# Side-chain edits in a minibinder against a Thermobacillus phosphodiesterase

The site on RNA 2',3'-cyclic phosphodiesterase from Thermobacillus poses a problem of mixed chemistry: aliphatic and aromatic side chains lie among arginines and carboxylates. A binder must cover the nonpolar patches while accommodating charges of both signs. All structures and binding effects described here are computed, not measured.

Target sequence: MSEKQRLFIGLAVPDDVRRQLLMRLDGWRERFAFARWAHPDDWHITLHFIGETDADRIPAIVRALDESAAGARPFDVELRGLGTFGPPARPAVLHVLPAGRLEPLRALHAALGSALAQAIGFQPDARPYRPHLTLARKYAGAAPWNPASAAAETFGASWTARDACLFRSRLGHFPMYEILHRAPFGE

Starting 69-residue binder: MTPLEEVKKFFRKLYLPLIEEAVKNGDKQKANKLTKGFLKAVKHFFPDGYLEAAKEFIQSEEFKSYFRR

The two are predicted to dock like this:
Amino acid sequence: MSEKQRLFIGLAVPDDVRRQLLMRLDGWRERFAFARWAHPDDWHITLHFIGETDADRIPAIVRALDESAAGARPFDVELRGLGTFGPPARPAVLHVLPAGRLEPLRALHAALGSALAQAIGFQPDARPYRPHLTLARKYAGAAPWNPASAAAETFGASWTARDACLFRSRLGHFPMYEILHRAPFGE
Amino acid sequence: MTPLEEVKKFFRKLYLPLIEEAVKNGDKQKANKLTKGFLKAVKHFFPDGYLEAAKEFIQSEEFKSYFRR
Repeated sequence: MSEKQRLFIGLAVPDDVRRQLLMRLDGWRERFAFARWAHPDDWHITLHFIGETDADRIPAIVRALDESAAGARPFDVELRGLGTFGPPARPAVLHVLPAGRLEPLRALHAALGSALAQAIGFQPDARPYRPHLTLARKYAGAAPWNPASAAAETFGASWTARDACLFRSRLGHFPMYEILHRAPFGE
Repeated sequence: MTPLEEVKKFFRKLYLPLIEEAVKNGDKQKANKLTKGFLKAVKHFFPDGYLEAAKEFIQSEEFKSYFRR
């Protein structure tokens, strides 16, 4: 009986950037009526959602991640502004979008998708990759969402990403995500 | 890990550096606002019962010592 693990790969957010987001969080929670807010220790930028996977596949996933990461160089990530995904009047997601030069992030996403496909038969999502940091889910306000609310927010933070991580979801825990492996980028 | 240990870990990671900076700069109003923010975050992000542990922690000598720096 192999144990299933719920896995994804993404970029961790450094603690100093988490603290910058945290300084804004109370104001956002008070003004934006979303039902579920992400735990600050769960903030990340997803590269690939792998889903439920047998634990014995983890070594192959780690090797694919290490190989893809070794081919990448450190790159700057900038977070700028707020946005939403989903129905405009009742968004499913409130997020912060990466800004600036996104080519290295997109290249890493593509390289990793190919490596996972080869290693474990992973089928990457056919939809265009839209990197983001999820702040909250399920708009629950009485009035339709006003997109100007998020558009008026100014927020900026940046860091140099130097690794990508394999995360495990621990349903029922707070925070929910645990880093199983960090794969450093090359030089 | 106990609820107290978990809320203290959360505080030390995300709030303590901000509070220490505020105290170093003489900005006690900001340090107090950050303490209130910590309690709100525990109330929102942790299961029931964790807020009581956080309230106990902010009354502790350990916590008060951060404001004497």

Each mutant is made from, and compared with, the best design so far, called the baseline.

## P to W at position 17

The predicted consequence of P to W at position 17 is greatly weakened binding. The binder's P17, in helix 1, rests against the target's R19, whereas the mutant has no reliable pose. The indole may be too bulky, or proline's backbone constraint may matter.

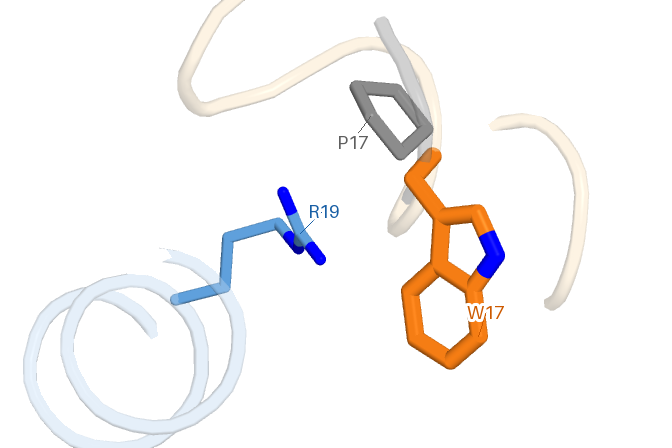
P to W at position 17 beside target R19, with the old side chain gray, the new one orange and target residues blue. These views use one predicted model apiece and draw its polar contacts as dashes; the discussion ignores those that don't recur across predictions.

## L to F at position 34

Adding L to F at position 34 should leave predicted binding about the same. The binder's L34, in helix 2, packs against the target's M23, which phenylalanine only grazes. This contact appears to contribute little, and leucine stays.

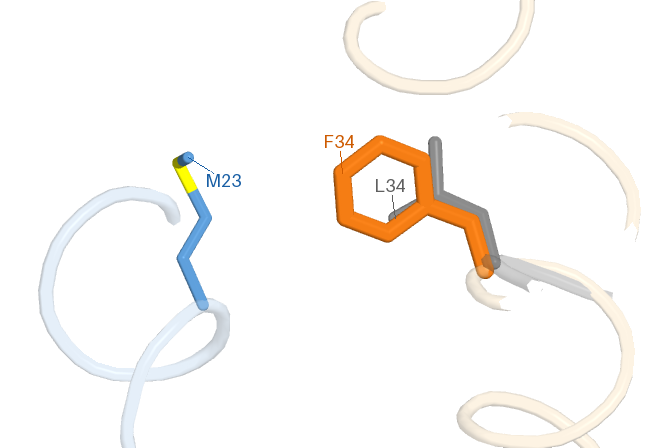
L to F at position 34, with target M23.

## F to H at position 10 and L to Q at position 14

It seems from the prediction that F to H at position 10, combined with L to Q at position 14, is highly unfavorable to binding. In the binder's helix 1, F10 lies against target H39, and L14 against target R18 and L22. With both made polar, no dependable pose emerges, plausibly because too much nonpolar surface is lost.

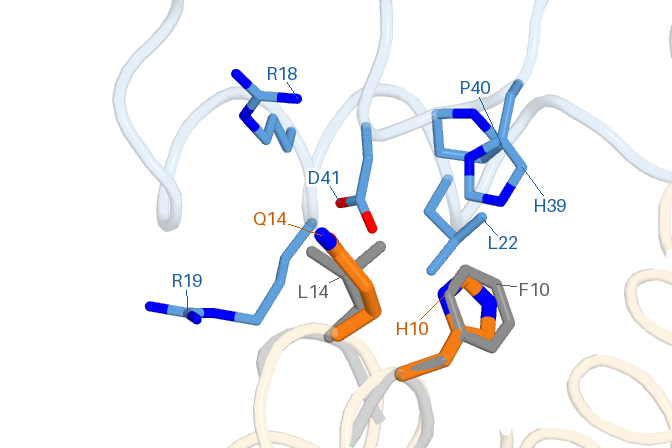
F to H at position 10 and L to Q at position 14, laid onto the baseline pose, with target R18, R19, L22, H39, P40 and D41.

## L to Q at position 14

If we introduce L to Q at position 14 alone, we expect looser binding. The pose is again uncertain, and an amide is probably a poor substitute for leucine against the target's L22. The loss is smaller than in the double mutant, suggesting that histidine at binder position 10 adds its own penalty there.

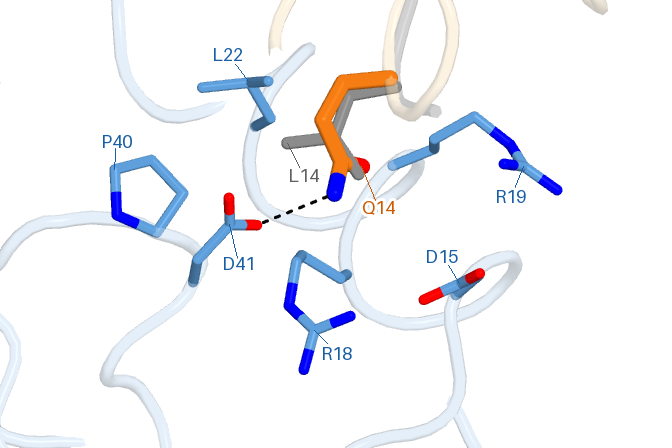
L to Q at position 14, with target D15, R18, R19, L22, P40 and D41.

## A to S at position 41

The computed consequence of A to S at position 41 is essentially preserved binding. The binder's A41, in helix 2, has no persistent target contact, and serine merely brushes the target's R29. Alanine is retained.

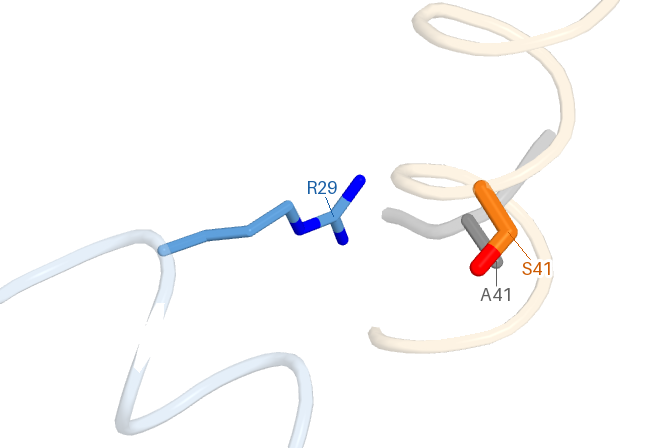
A to S at position 41, with target R29.

## P to E at position 17

Adding P to E at position 17 should make predicted binding much weaker. Glutamate could in principle pair with the target's R19, yet no credible pose results. Since tryptophan also fails here, proline's compact ring or its effect on the helix probably matters more than charge pairing.

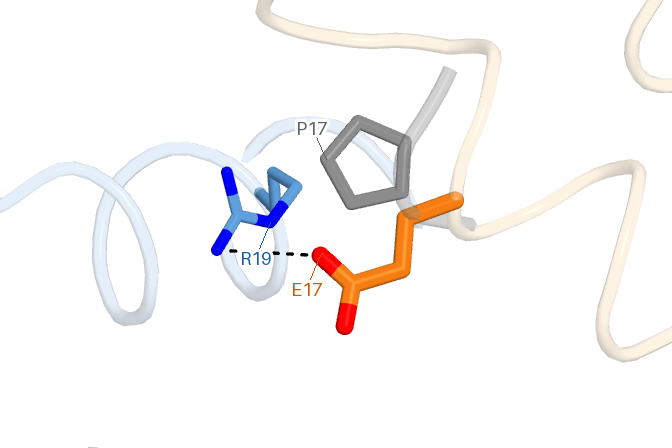
P to E at position 17, with target R19.

## E to R at position 6 and G to S at position 37

In the model, E to R at position 6 together with G to S at position 37 seems favorable to binding. The original binder residues only skim the target's F174 and D26, respectively. Now R6 in helix 1 hydrogen-bonds to the F174 backbone, and S37 in helix 2 to D26. Either new donor could account for the gain, and both enter the baseline.

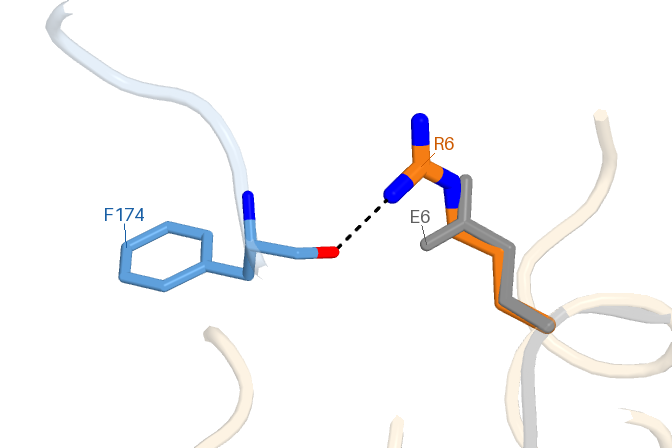
E to R at position 6, with target F174.

## Y to F at position 15 and K to I at position 40

If we introduce Y to F at position 15 and K to I at position 40, the model shows looser binding. Either ring in helix 1 packs against the target's L22. In helix 2, however, the binder's K40 forms a salt bridge with target E30, while isoleucine only grazes target D26 and R29. The lost ion pair is a likely cause, although neither edit is tested alone.

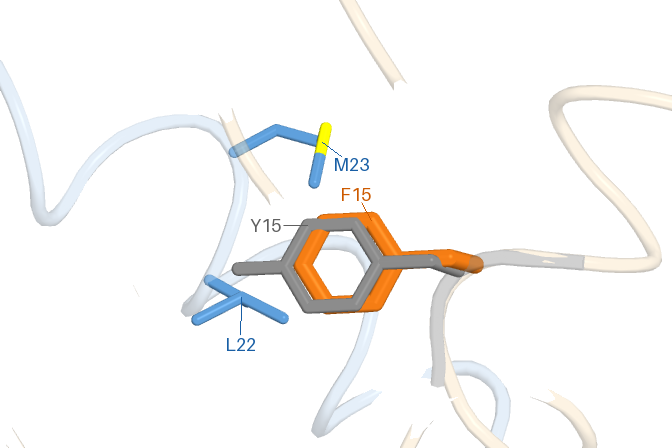
Y to F at position 15, with target L22 and M23.

## Y to R at position 15

The expected consequence of Y to R at position 15 is severely weakened binding. A flexible cation replaces the ring lying against the target's L22, and the pose becomes unreliable. This nonpolar neighbor presumably suits an aromatic ring much better than a charge.

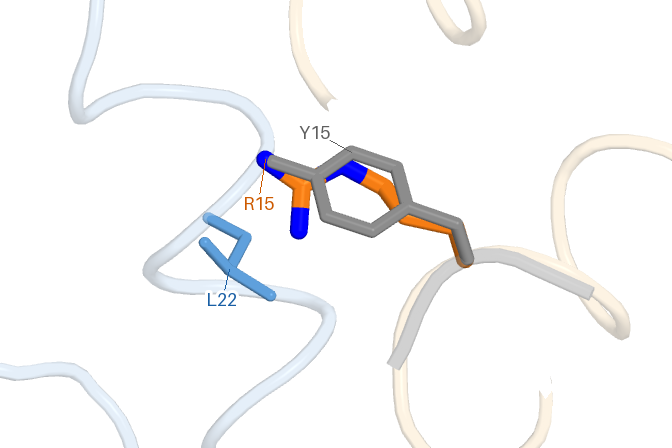
Y to R at position 15, with target L22.

## K to R at position 13

Adding K to R at position 13 should make modelled binding tighter. The binder's K13, in helix 1, packs against target D15 and forms a salt bridge with target D41. Arginine forms salt bridges with both, keeps the backbone hydrogen bond to target R19, and remains near the like-charged target R18. Its broad guanidinium group probably spans the carboxylates better. This mutant becomes the baseline.

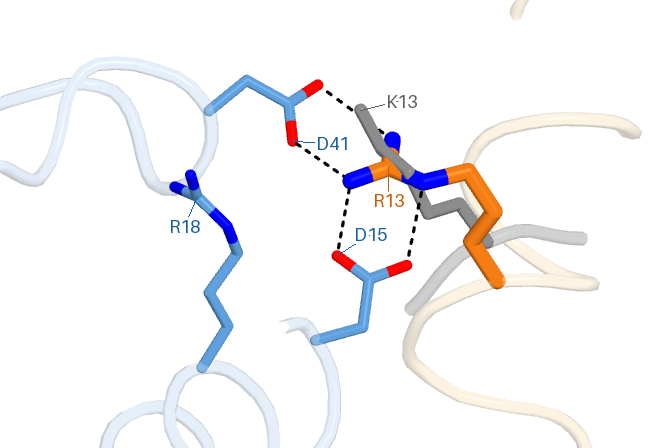
K to R at position 13, with target D15, R18 and D41.

## L to F at position 14

It seems that L to F at position 14 is unfavorable to predicted binding. The binder's leucine sits against target D15, R18 and L22. Phenylalanine loses D15 but additionally reaches target R19, P40 and D41. Wider contact is not necessarily a better fit: with glutamine also worse, the position appears to prefer a medium-sized aliphatic group.

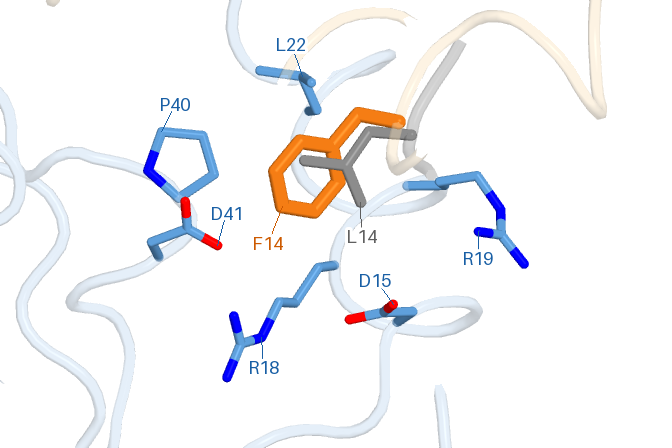
L to F at position 14, with target D15, R18, R19, L22, P40 and D41.

## L to Y at position 18

If we introduce L to Y at position 18, we expect steady binding. Both side chains pack from helix 1 against the target's R19 and M23. The binder's Y15 also gains contact with M23, without evident benefit, so leucine remains.

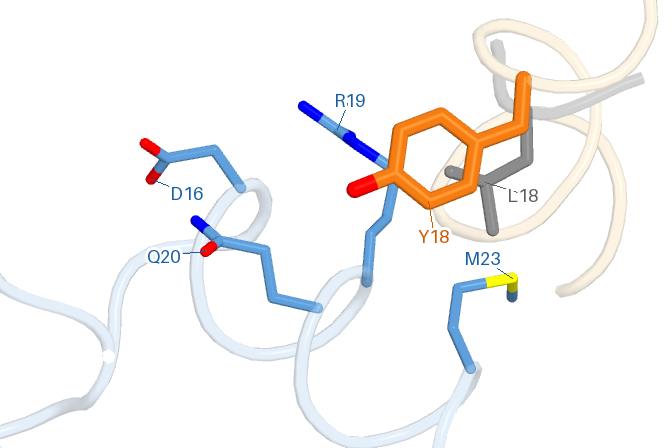
L to Y at position 18, with target D16, R19, Q20 and M23.

## F to W at position 10

The predicted consequence of F to W at position 10 is strengthened binding. Tryptophan keeps phenylalanine's contact with target H39, extends onto target P40 and hydrogen-bonds to target D41. The indole offers both a larger nonpolar face and an NH donor, which likely suits a patch bordered by a carboxylate. The edit joins the baseline.

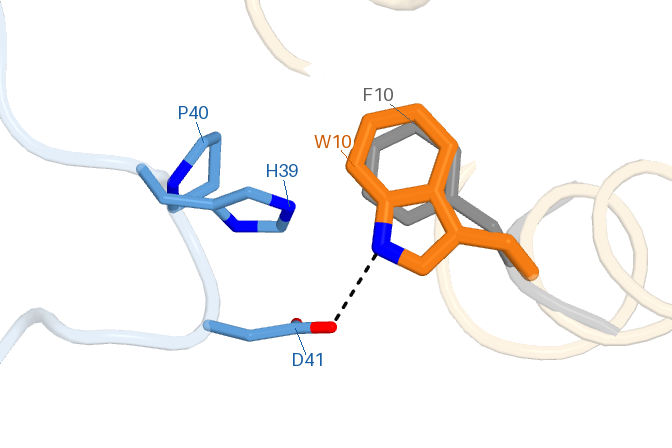
F to W at position 10, with target H39, P40 and D41.

## R to Q at position 13 and F to H at position 46

Adding R to Q at position 13 and F to H at position 46 should make computed binding far weaker. Glutamine hydrogen-bonds to target D15 but forfeits the salt bridges to D15 and D41. In the binder's loop, F46 packs against target F174, whereas histidine instead hydrogen-bonds to target H39. The new hydrogen bonds apparently cannot replace the ion pairs and ring packing, though the loss cannot be divided between the edits.

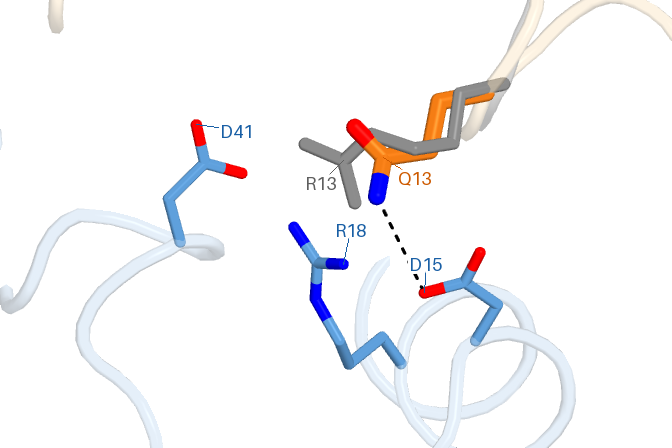
R to Q at position 13, with target D15, R18 and D41.

## F to L at position 45

It seems that F to L at position 45 is inconsequential for predicted binding. From helix 2, the binder's F45 covers target L25, W37, A38, H39 and P40, of which leucine keeps only L25 and P40. New packing elsewhere, including binder W10 against target L22, may compensate. Phenylalanine is kept.

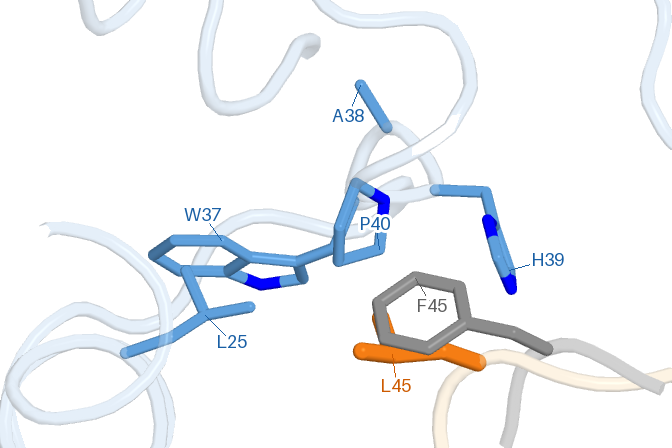
F to L at position 45, with target L25, W37, A38, H39 and P40.

## K to F at position 30

If we introduce K to F at position 30, the model shows little change in binding. The binder's lysine, in helix 2, hardly reaches the target's M23, while phenylalanine packs against it. The added contact brings no clear gain and is not adopted.

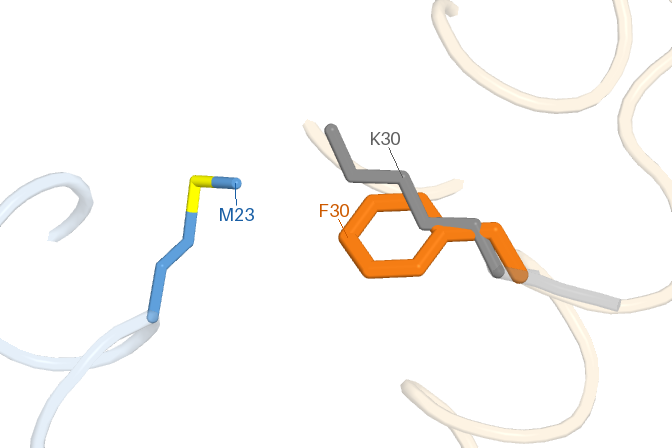
K to F at position 30, with target M23.

## L to D at position 18

The computed consequence of L to D at position 18 is roughly preserved binding. Aspartate gives up most of leucine's packing against target R19 and M23 and forms no salt bridge. With tyrosine also tolerated, this packing seems dispensable, and the baseline is unchanged.

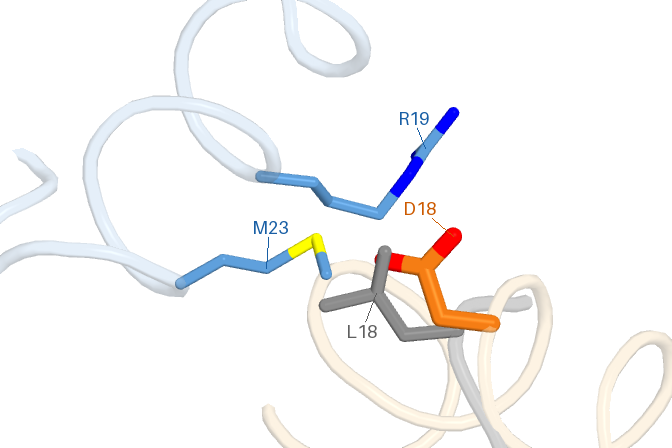
L to D at position 18, with target R19 and M23.

## What the target wants from a binder

The best design carries E to R at position 6, F to W at position 10, K to R at position 13 and G to S at position 37. It is predicted to bind far better than the starting design, with a confidently modelled interface.

Final binder: MTPLERVKKWFRRLYLPLIEEAVKNGDKQKANKLTKSFLKAVKHFFPDGYLEAAKEFIQSEEFKSYFRR

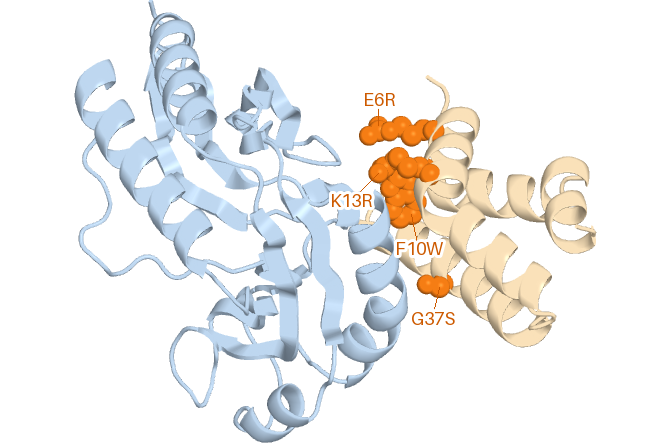
The final complex, with the target pale blue, the binder pale orange and side chains that differ from the start as orange spheres.

The predictions favor an interface carried chiefly by the binder's helix 1. Position 10 suits tryptophan, which covers target H39 and P40 and hydrogen-bonds to D41, and position 13 suits arginine, which pairs with target D15 and D41. Leucine at position 14 and an aromatic ring at 15 cover target L22, while proline at 17 meets target R19.

With support only from paired edits, the predictions also favor binder S37 and K40 facing target D26 and E30, and binder R6 and F46 against target F174. Binder position 45 accepts either nonpolar residue tried, and positions 18, 30, 34 and 41 appear tolerant, with no gain from larger rings near target M23.

The changes to avoid, according to the predictions, are replacing the binder's proline at 17, making position 14 polar or bulkier, placing arginine at 15 and, less certainly, removing the positive charges at 13 and 40.